The target is a YbaB/EbfC DNA-binding family protein from Gandjariella thermophila.

Target sequence: MPSSGPDDMERQIDQWAAQVHDKARRYQELKEDLAAISSTATAANGAIKVTVGASGLLTNLELTEDVRTMRAHYLAAQIMDAIRKAQSTLGAQVTELMQQRVGEDTQSIAVVAANYARQFPQPDEQDEGRVADNDGILDSLRGSATRRSP

Starting binder sequence: MLRDLLDQFADDLVDRYTEAGTDEDEEDAIEEVQRMVREFRRRVRDGDDDGGFPIDYIELMLDALELIEQVALILRRARRA

Co-folded model of the target and the binder:
């Protein structure tokens, strides 16, 4: 008969609180792991090196003297490209850490993965989007070259 | 917007705290907190996040879990009254 007597309810509250406390501890450990994430990428044949953290924040920018001969627009574009490349690896790193610390929380992992993909798209995704815009014209003409990377 | 969600969650818990003191309130408080966590996850999944970054989501989850622990303490005190 009843499992909802006073002692049962107190045990349920205690068990629930212990589960919540354990989950909070594991999220705290995840937060500490994320603070150690660092992603690095280069551009302009190594003249530019950038480092970003788990939030995508730029934490280091290194330039060699080779940049002194670059036009300003080119230098700026190369720095931004290096930042995007470094940022594009963050989703996989963060979701791996989440799997390790809070792997049972699959909804949270999916939400975080989607946010990283939206905020820091892979370069291939951007290229595929542009190629897809042109693809319908050539395919309707039939039979000739398929769309490949431009 | 994630901050606004956290503020609303905290206000709801404070309101529940002032009503604690009966067995019906205890069960309702637990269900309310569980509903709040599910609603929070749904809102973040639907992409309504000014802070939109995974770090902000993790910190908001930690804040929500801490508030839930405070509710559990309140429920235990209420049962002793």

All structures and binding effects here are computed; none of these binders has been made or tested.

## Candidate 1

Changing arginine 45 to glutamate, in binder helix 2, gives a better predicted binder and the first running best. The starting design has no reliable placement on the target, and Glu45 makes no lasting contact, so the benefit may be indirect.

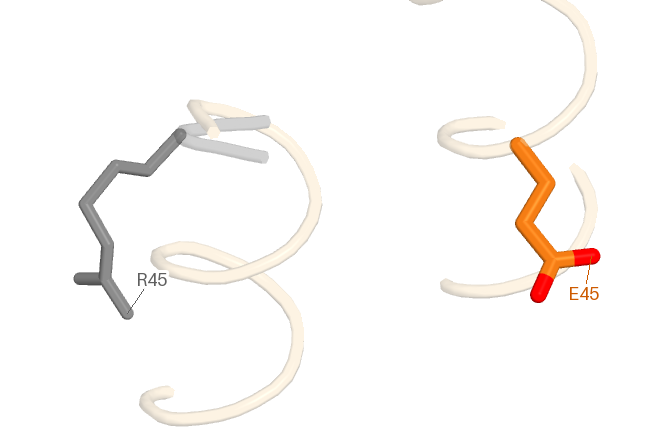
Arginine 45 to glutamate, with the old binder overlaid on the new pose and no target residue near enough to draw; close-ups show old side chains gray, new ones orange and target residues blue. Only one of the repeated predictions is pictured each time, with dashes for its possible hydrogen bonds; a bond that most other predictions lack is treated as absent in the text.

## Candidate 2

Glutamine 8 to arginine, leucine 13 to methionine and phenylalanine 53 to aspartate are together expected to enhance affinity, and are kept. Met13, like leucine, rests on target Trp16, while Asp53 settles against target Ser55 and Arg8 makes no stable contact. The whole pose shifts, obscuring the cause.

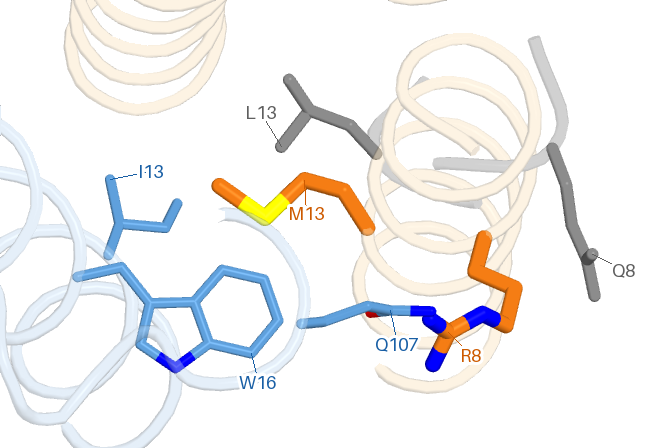
Leucine 13 to methionine and glutamine 8 to arginine, with target Ile13, Trp16 and Gln107.

## Candidate 3

With proline 54 to valine and arginine 76 to glutamate, the modelled interaction gets weaker. In helix 3, Val54 trades proline's contacts with target Asn115, Gln119 and Phe120 for Leu34 and Val112. Glu76 replaces a salt bridge to target Asp14 with a negative charge near both Asp14 and Glu10, a likely source of repulsion.

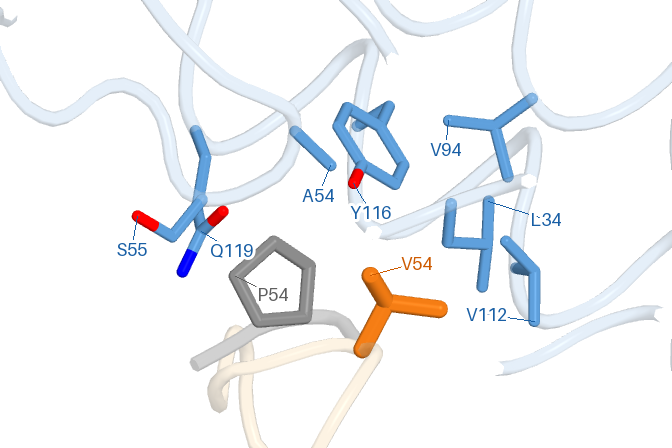
Proline 54 to valine, with target Leu34, Val112, Tyr116 and Gln119.

## Candidate 4

Alanine 20 to histidine, glutamate 26 to arginine and isoleucine 58 to valine make a candidate inferior by the score. His20 reaches target Met9, and Arg26 has no steady partner. Val58, one carbon shorter, holds target Leu30 and Leu34 but loses Val112, possibly loosening the hydrophobic packing.

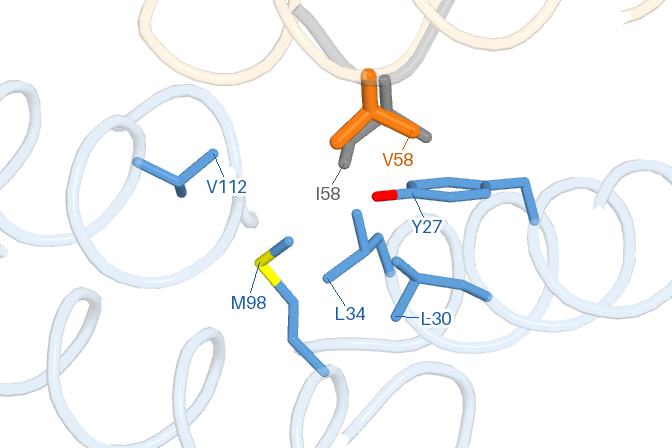
Isoleucine 58 to valine, with target Leu30, Leu34 and Val112.

## Candidate 5

Methionine 13 to arginine, isoleucine 68 to leucine and alanine 72 to aspartate yield a better predicted binder, which becomes the running best. Arg13 adds target Ile13 to its contact with Trp16, and both Leu68 and Asp72 now meet that tryptophan. Fuller burial of its large ring may explain the joint gain.

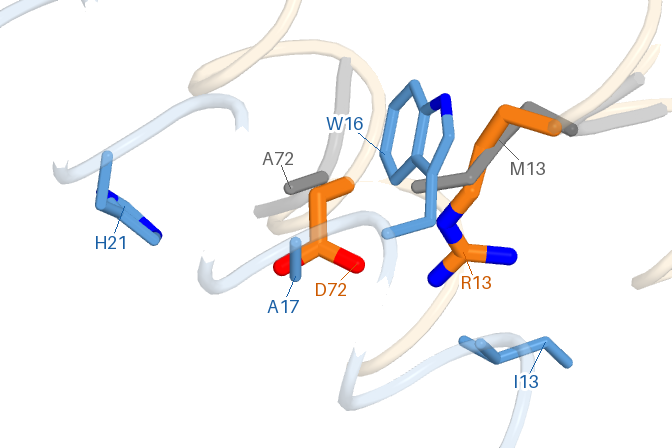
Methionine 13 to arginine and alanine 72 to aspartate, old binder overlaid on the new pose, with target Ile13, Trp16 and Ala17.

## Candidate 6

Arginine 13 to methionine, isoleucine 58 to valine and glutamate 69 to leucine are expected to reduce affinity. Met13 gives up target Ile13, and Val58 loses target Tyr27, Met98 and Val112. Leu69 gains target Val20, but its hydrocarbon side chain cannot keep glutamate's hydrogen bond to His21. Any of these losses could contribute.

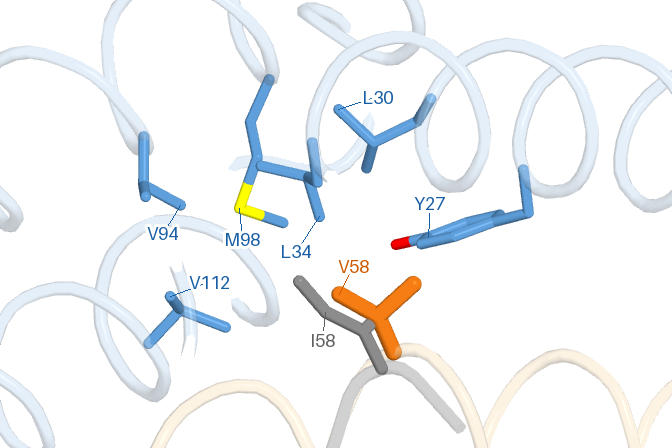
Isoleucine 58 to valine, with target Tyr27, Leu30, Leu34, Met98 and Val112.

## Candidate 7

The modelled interaction weakens with leucine 62 to tryptophan and arginine 76 to leucine. The bulky Trp62 exchanges target Ala24 for Lys31 while retaining Tyr27 and Gln28. Uncharged Leu76 forfeits the salt bridge to target Asp14, again suggesting that this charge pair matters.

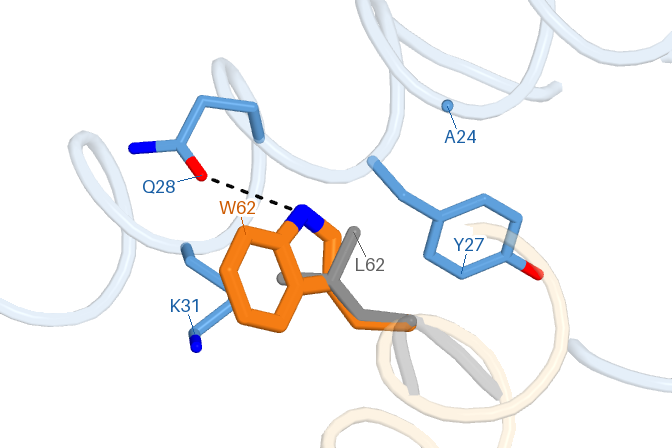
Leucine 62 to tryptophan, with target Ala24, Tyr27, Gln28 and Lys31.

## Candidate 8

Arginine 13 to lysine, glutamate 19 to leucine and leucine 65 to lysine produce a far poorer predicted binder. No dependable pose remains, so new contacts cannot be read. Leu65 lies against target Lys23, Ala24 and Tyr27 in the running best, and burying a positive charge there is plausibly costly.

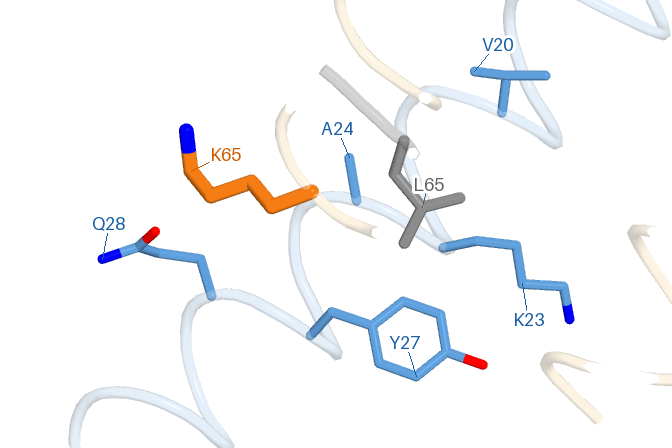
Leucine 65 to lysine, with target Lys23, Ala24 and Tyr27.

## Candidate 9

Methionine 1 to glycine with aspartate 4 to glutamate is superior by the score, and both carry forward. Methionine's packing against target Gln107 gives way to a hydrogen bond from the Gly1 backbone to target Asp105, perhaps helped by glycine's flexibility. Glu4 loses aspartate's marginal contact with Gln107.

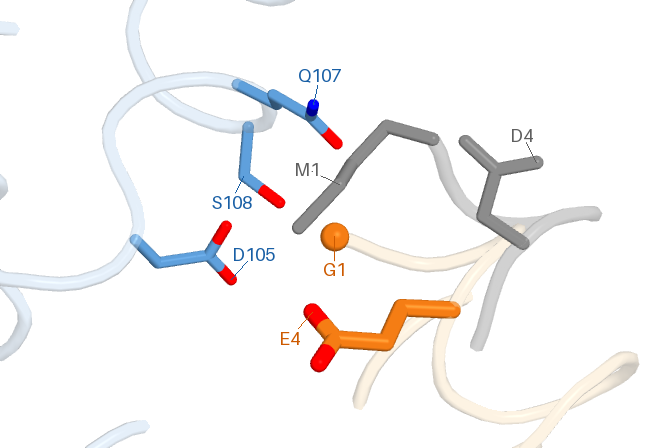
Methionine 1 to glycine and aspartate 4 to glutamate, old binder overlaid on the new pose, with target Asp105, Gln107 and Ser108.

## Candidate 10

Aspartate 53 to leucine, isoleucine 58 to phenylalanine and arginine 76 to histidine are expected to reduce affinity sharply. Leu53 only grazes target Gln119. Phe58 adds target Tyr27 and Val94, but His76 loses the Asp14 salt bridge, and binder Gly1 loses its hydrogen bond. Wider packing at one site apparently cannot compensate, or the ring itself fits badly.

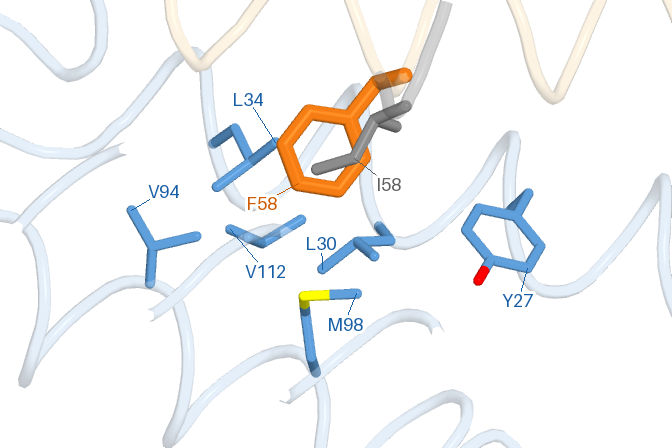
Isoleucine 58 to phenylalanine, with target Tyr27, Leu30, Leu34, Val94 and Met98.

## Candidate 11

The modelled interaction gets stronger with phenylalanine 9 to glutamate, glutamate 39 to aspartate and arginine 79 to lysine, giving a new running best. Glu9 abandons phenylalanine's contacts with target Trp16 and Val20, and position 39 remains out of contact. However, Lys79 now lies against target Pro6 and Met9, binder Arg16 reaches Trp16, and binder Tyr17 meets target Met9 and Ile13. This repacking may outweigh the losses.

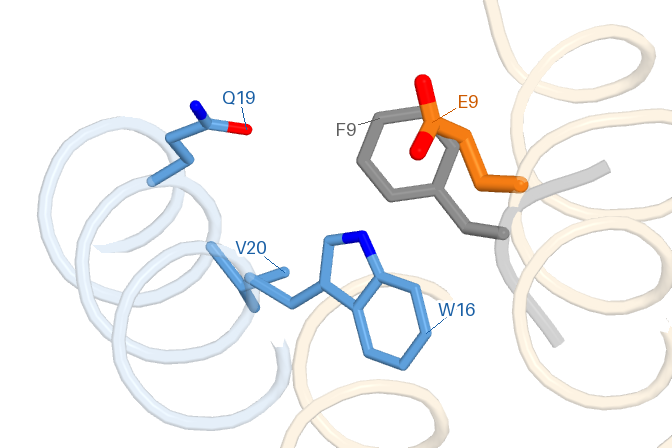
Phenylalanine 9 to glutamate, with target Trp16, Gln19 and Val20.

## Candidate 12

Glutamate 4 to isoleucine, arginine 13 to asparagine and aspartate 49 to leucine leave the candidate far inferior by the score. Ile4 and Leu49 merely brush target Gln107 and Arg118, so their hydrophobic surface probably gains little burial. Asn13 still touches target Trp16, but binder Arg16 leaves it. These changes only partly explain so large a drop.

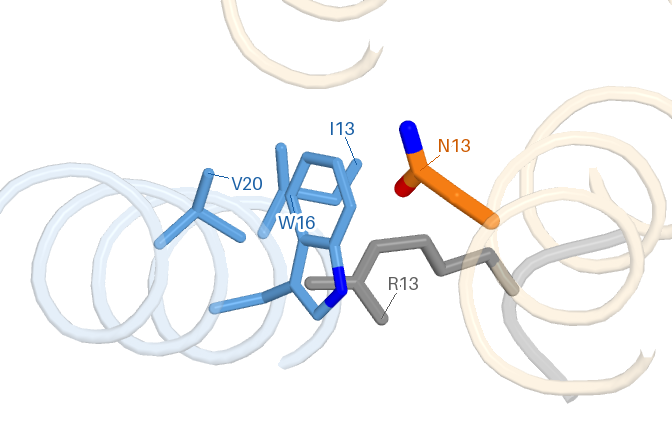
Arginine 13 to asparagine, with target Ile13, Trp16 and Val20.

## Candidate 13

Glycine 52 to arginine, isoleucine 58 to valine and leucine 62 to isoleucine leave predicted affinity essentially unchanged, and the running best stands. All three positions keep their partners. Ile58 here already touches only target Leu30 and Leu34, which may be why valine is tolerated this time.

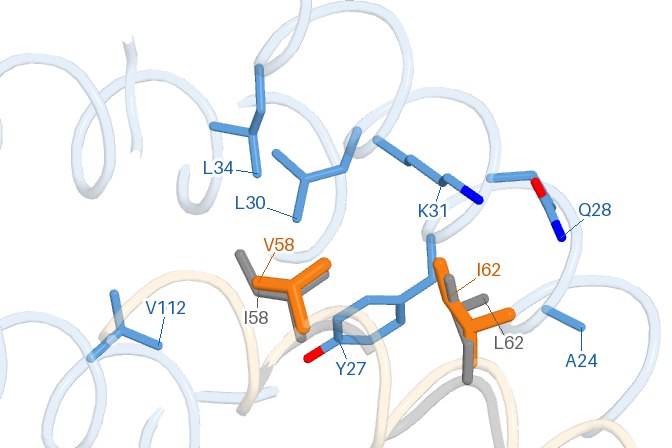
Leucine 62 to isoleucine and isoleucine 58 to valine, with target Tyr27, Gln28, Leu30, Lys31 and Leu34.

## Candidate 14

A much poorer predicted binder results from arginine 13 to methionine, glutamate 19 to proline and leucine 68 to isoleucine. Met13 keeps target Trp16, and Ile68 adds it alongside Val20. Pro19 has no steady contact, but proline lacks the amide hydrogen that helices use and may distort helix 1. Consistent with this, binder Tyr17 loses target Met9.

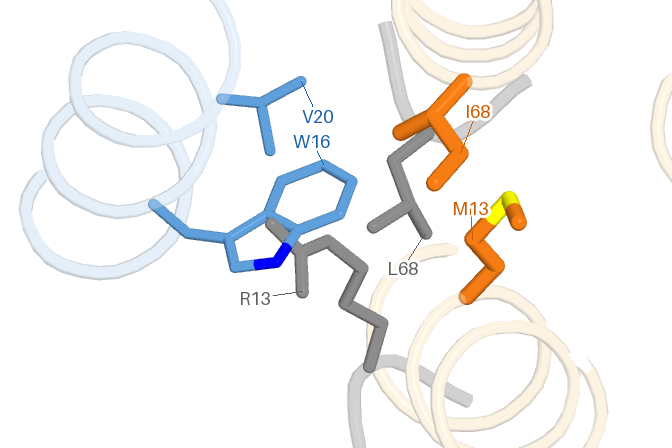
Leucine 68 to isoleucine and arginine 13 to methionine, with target Trp16 and Val20.

## Candidate 15

Leucine 2 to valine, arginine 16 to glutamine and leucine 68 to alanine greatly weaken the modelled interaction. Val2 loses a faint contact with target Ser108, and Gln16 leaves target Trp16, only skimming Met9. Ala68 still meets target Val20, although binder Leu65 no longer does. Shorter side chains probably leave this patch underfilled.

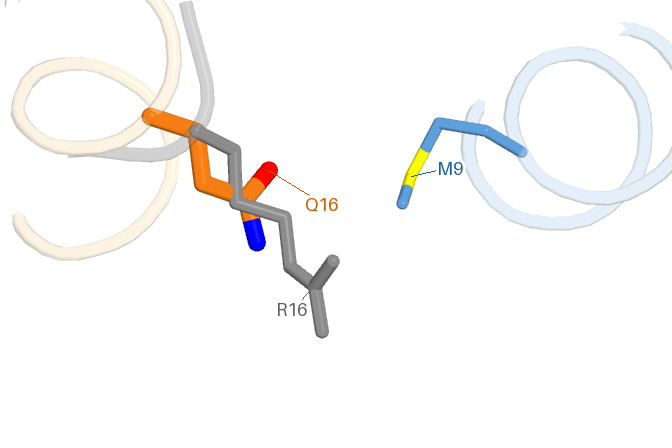
Arginine 16 to glutamine, old binder overlaid on the new pose, with target Met9.

## Candidate 16

Glutamate 4 to aspartate, leucine 62 to alanine and leucine 65 to methionine are expected to reduce affinity. Position 4 stays peripheral, but Ala62 loses target Tyr27 and Gln28, and Met65 also loses Tyr27. Uncovering that aromatic ring is a plausible cause.

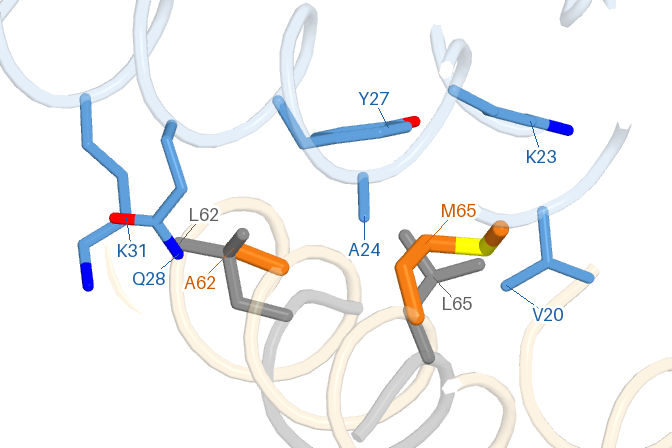
Leucine 65 to methionine and leucine 62 to alanine, with target Tyr27, Gln28 and Lys31.

## Candidate 17

Leucine 62 to isoleucine with glutamate 69 to leucine is inferior by the score. Ile62 keeps leucine's partners, and Leu69 adds target His21, while binder Arg16 and Tyr17 lose their previous contacts. Since Ile62 is tolerated in candidate 13, suspicion falls on Leu69, though neither is tested alone.

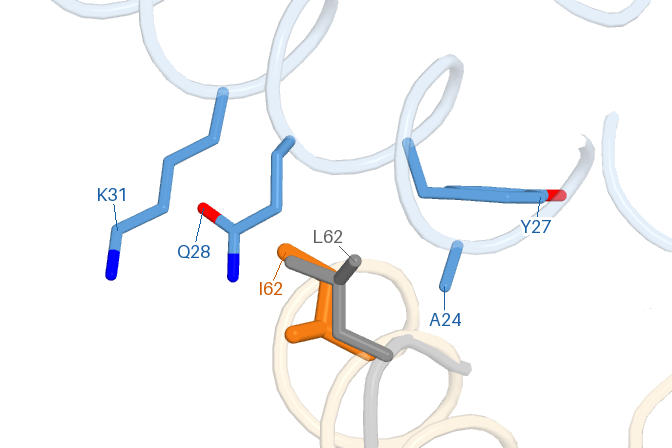
Leucine 62 to isoleucine, with target Ala24, Tyr27, Gln28 and Lys31.

## What the target favors

Candidate 11 is the overall best, a far better predicted binder than the start, with a confidently modelled interface. It combines the substitutions of candidates 1, 2, 5, 9 and 11, with Arg13 superseding Met13.

Final binder sequence: GLRELLDREADDRVDRYTEAGTDEDEEDAIEEVQRMVRDFRRRVEDGDDDGGDPIDYIELMLDALELLEQVDLILRRAKRA

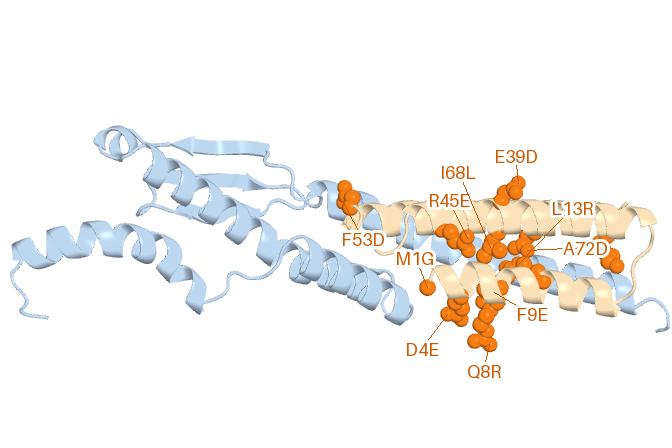
The final complex, target pale blue and binder pale orange, with side chains that differ from the start as orange spheres.

The predictions favor a hydrophobic face on binder helix 3, though grouped substitutions leave individual contributions uncertain. Medium-sized aliphatic side chains suit its center: Ile58 against target Leu30 and Leu34, Leu62 and Leu65 around target Tyr27, and Leu68 on target Val20. At one end, binder Pro54 meets target Tyr116 and Phe120, and binder Tyr57 hydrogen-bonds to target Ser108.

Around this core, the models favor complementary charges, pairing binder Glu59, Arg76 and Arg80 with target Lys31, Asp14 and Glu10, respectively. Target Trp16 is covered by binder Asp72 and the long side chains of Arg13 and Arg16. Binder Tyr17 and Lys79 pack against target Met9, and the Gly1 backbone bonds to target Asp105.

The predictions argue against replacing binder Arg13 or Arg76, shortening Arg16, and placing aromatic rings at 58 or 62. They also discourage alanine at 62 or 68, lysine at 65, leucine at 69 and proline within helix 1.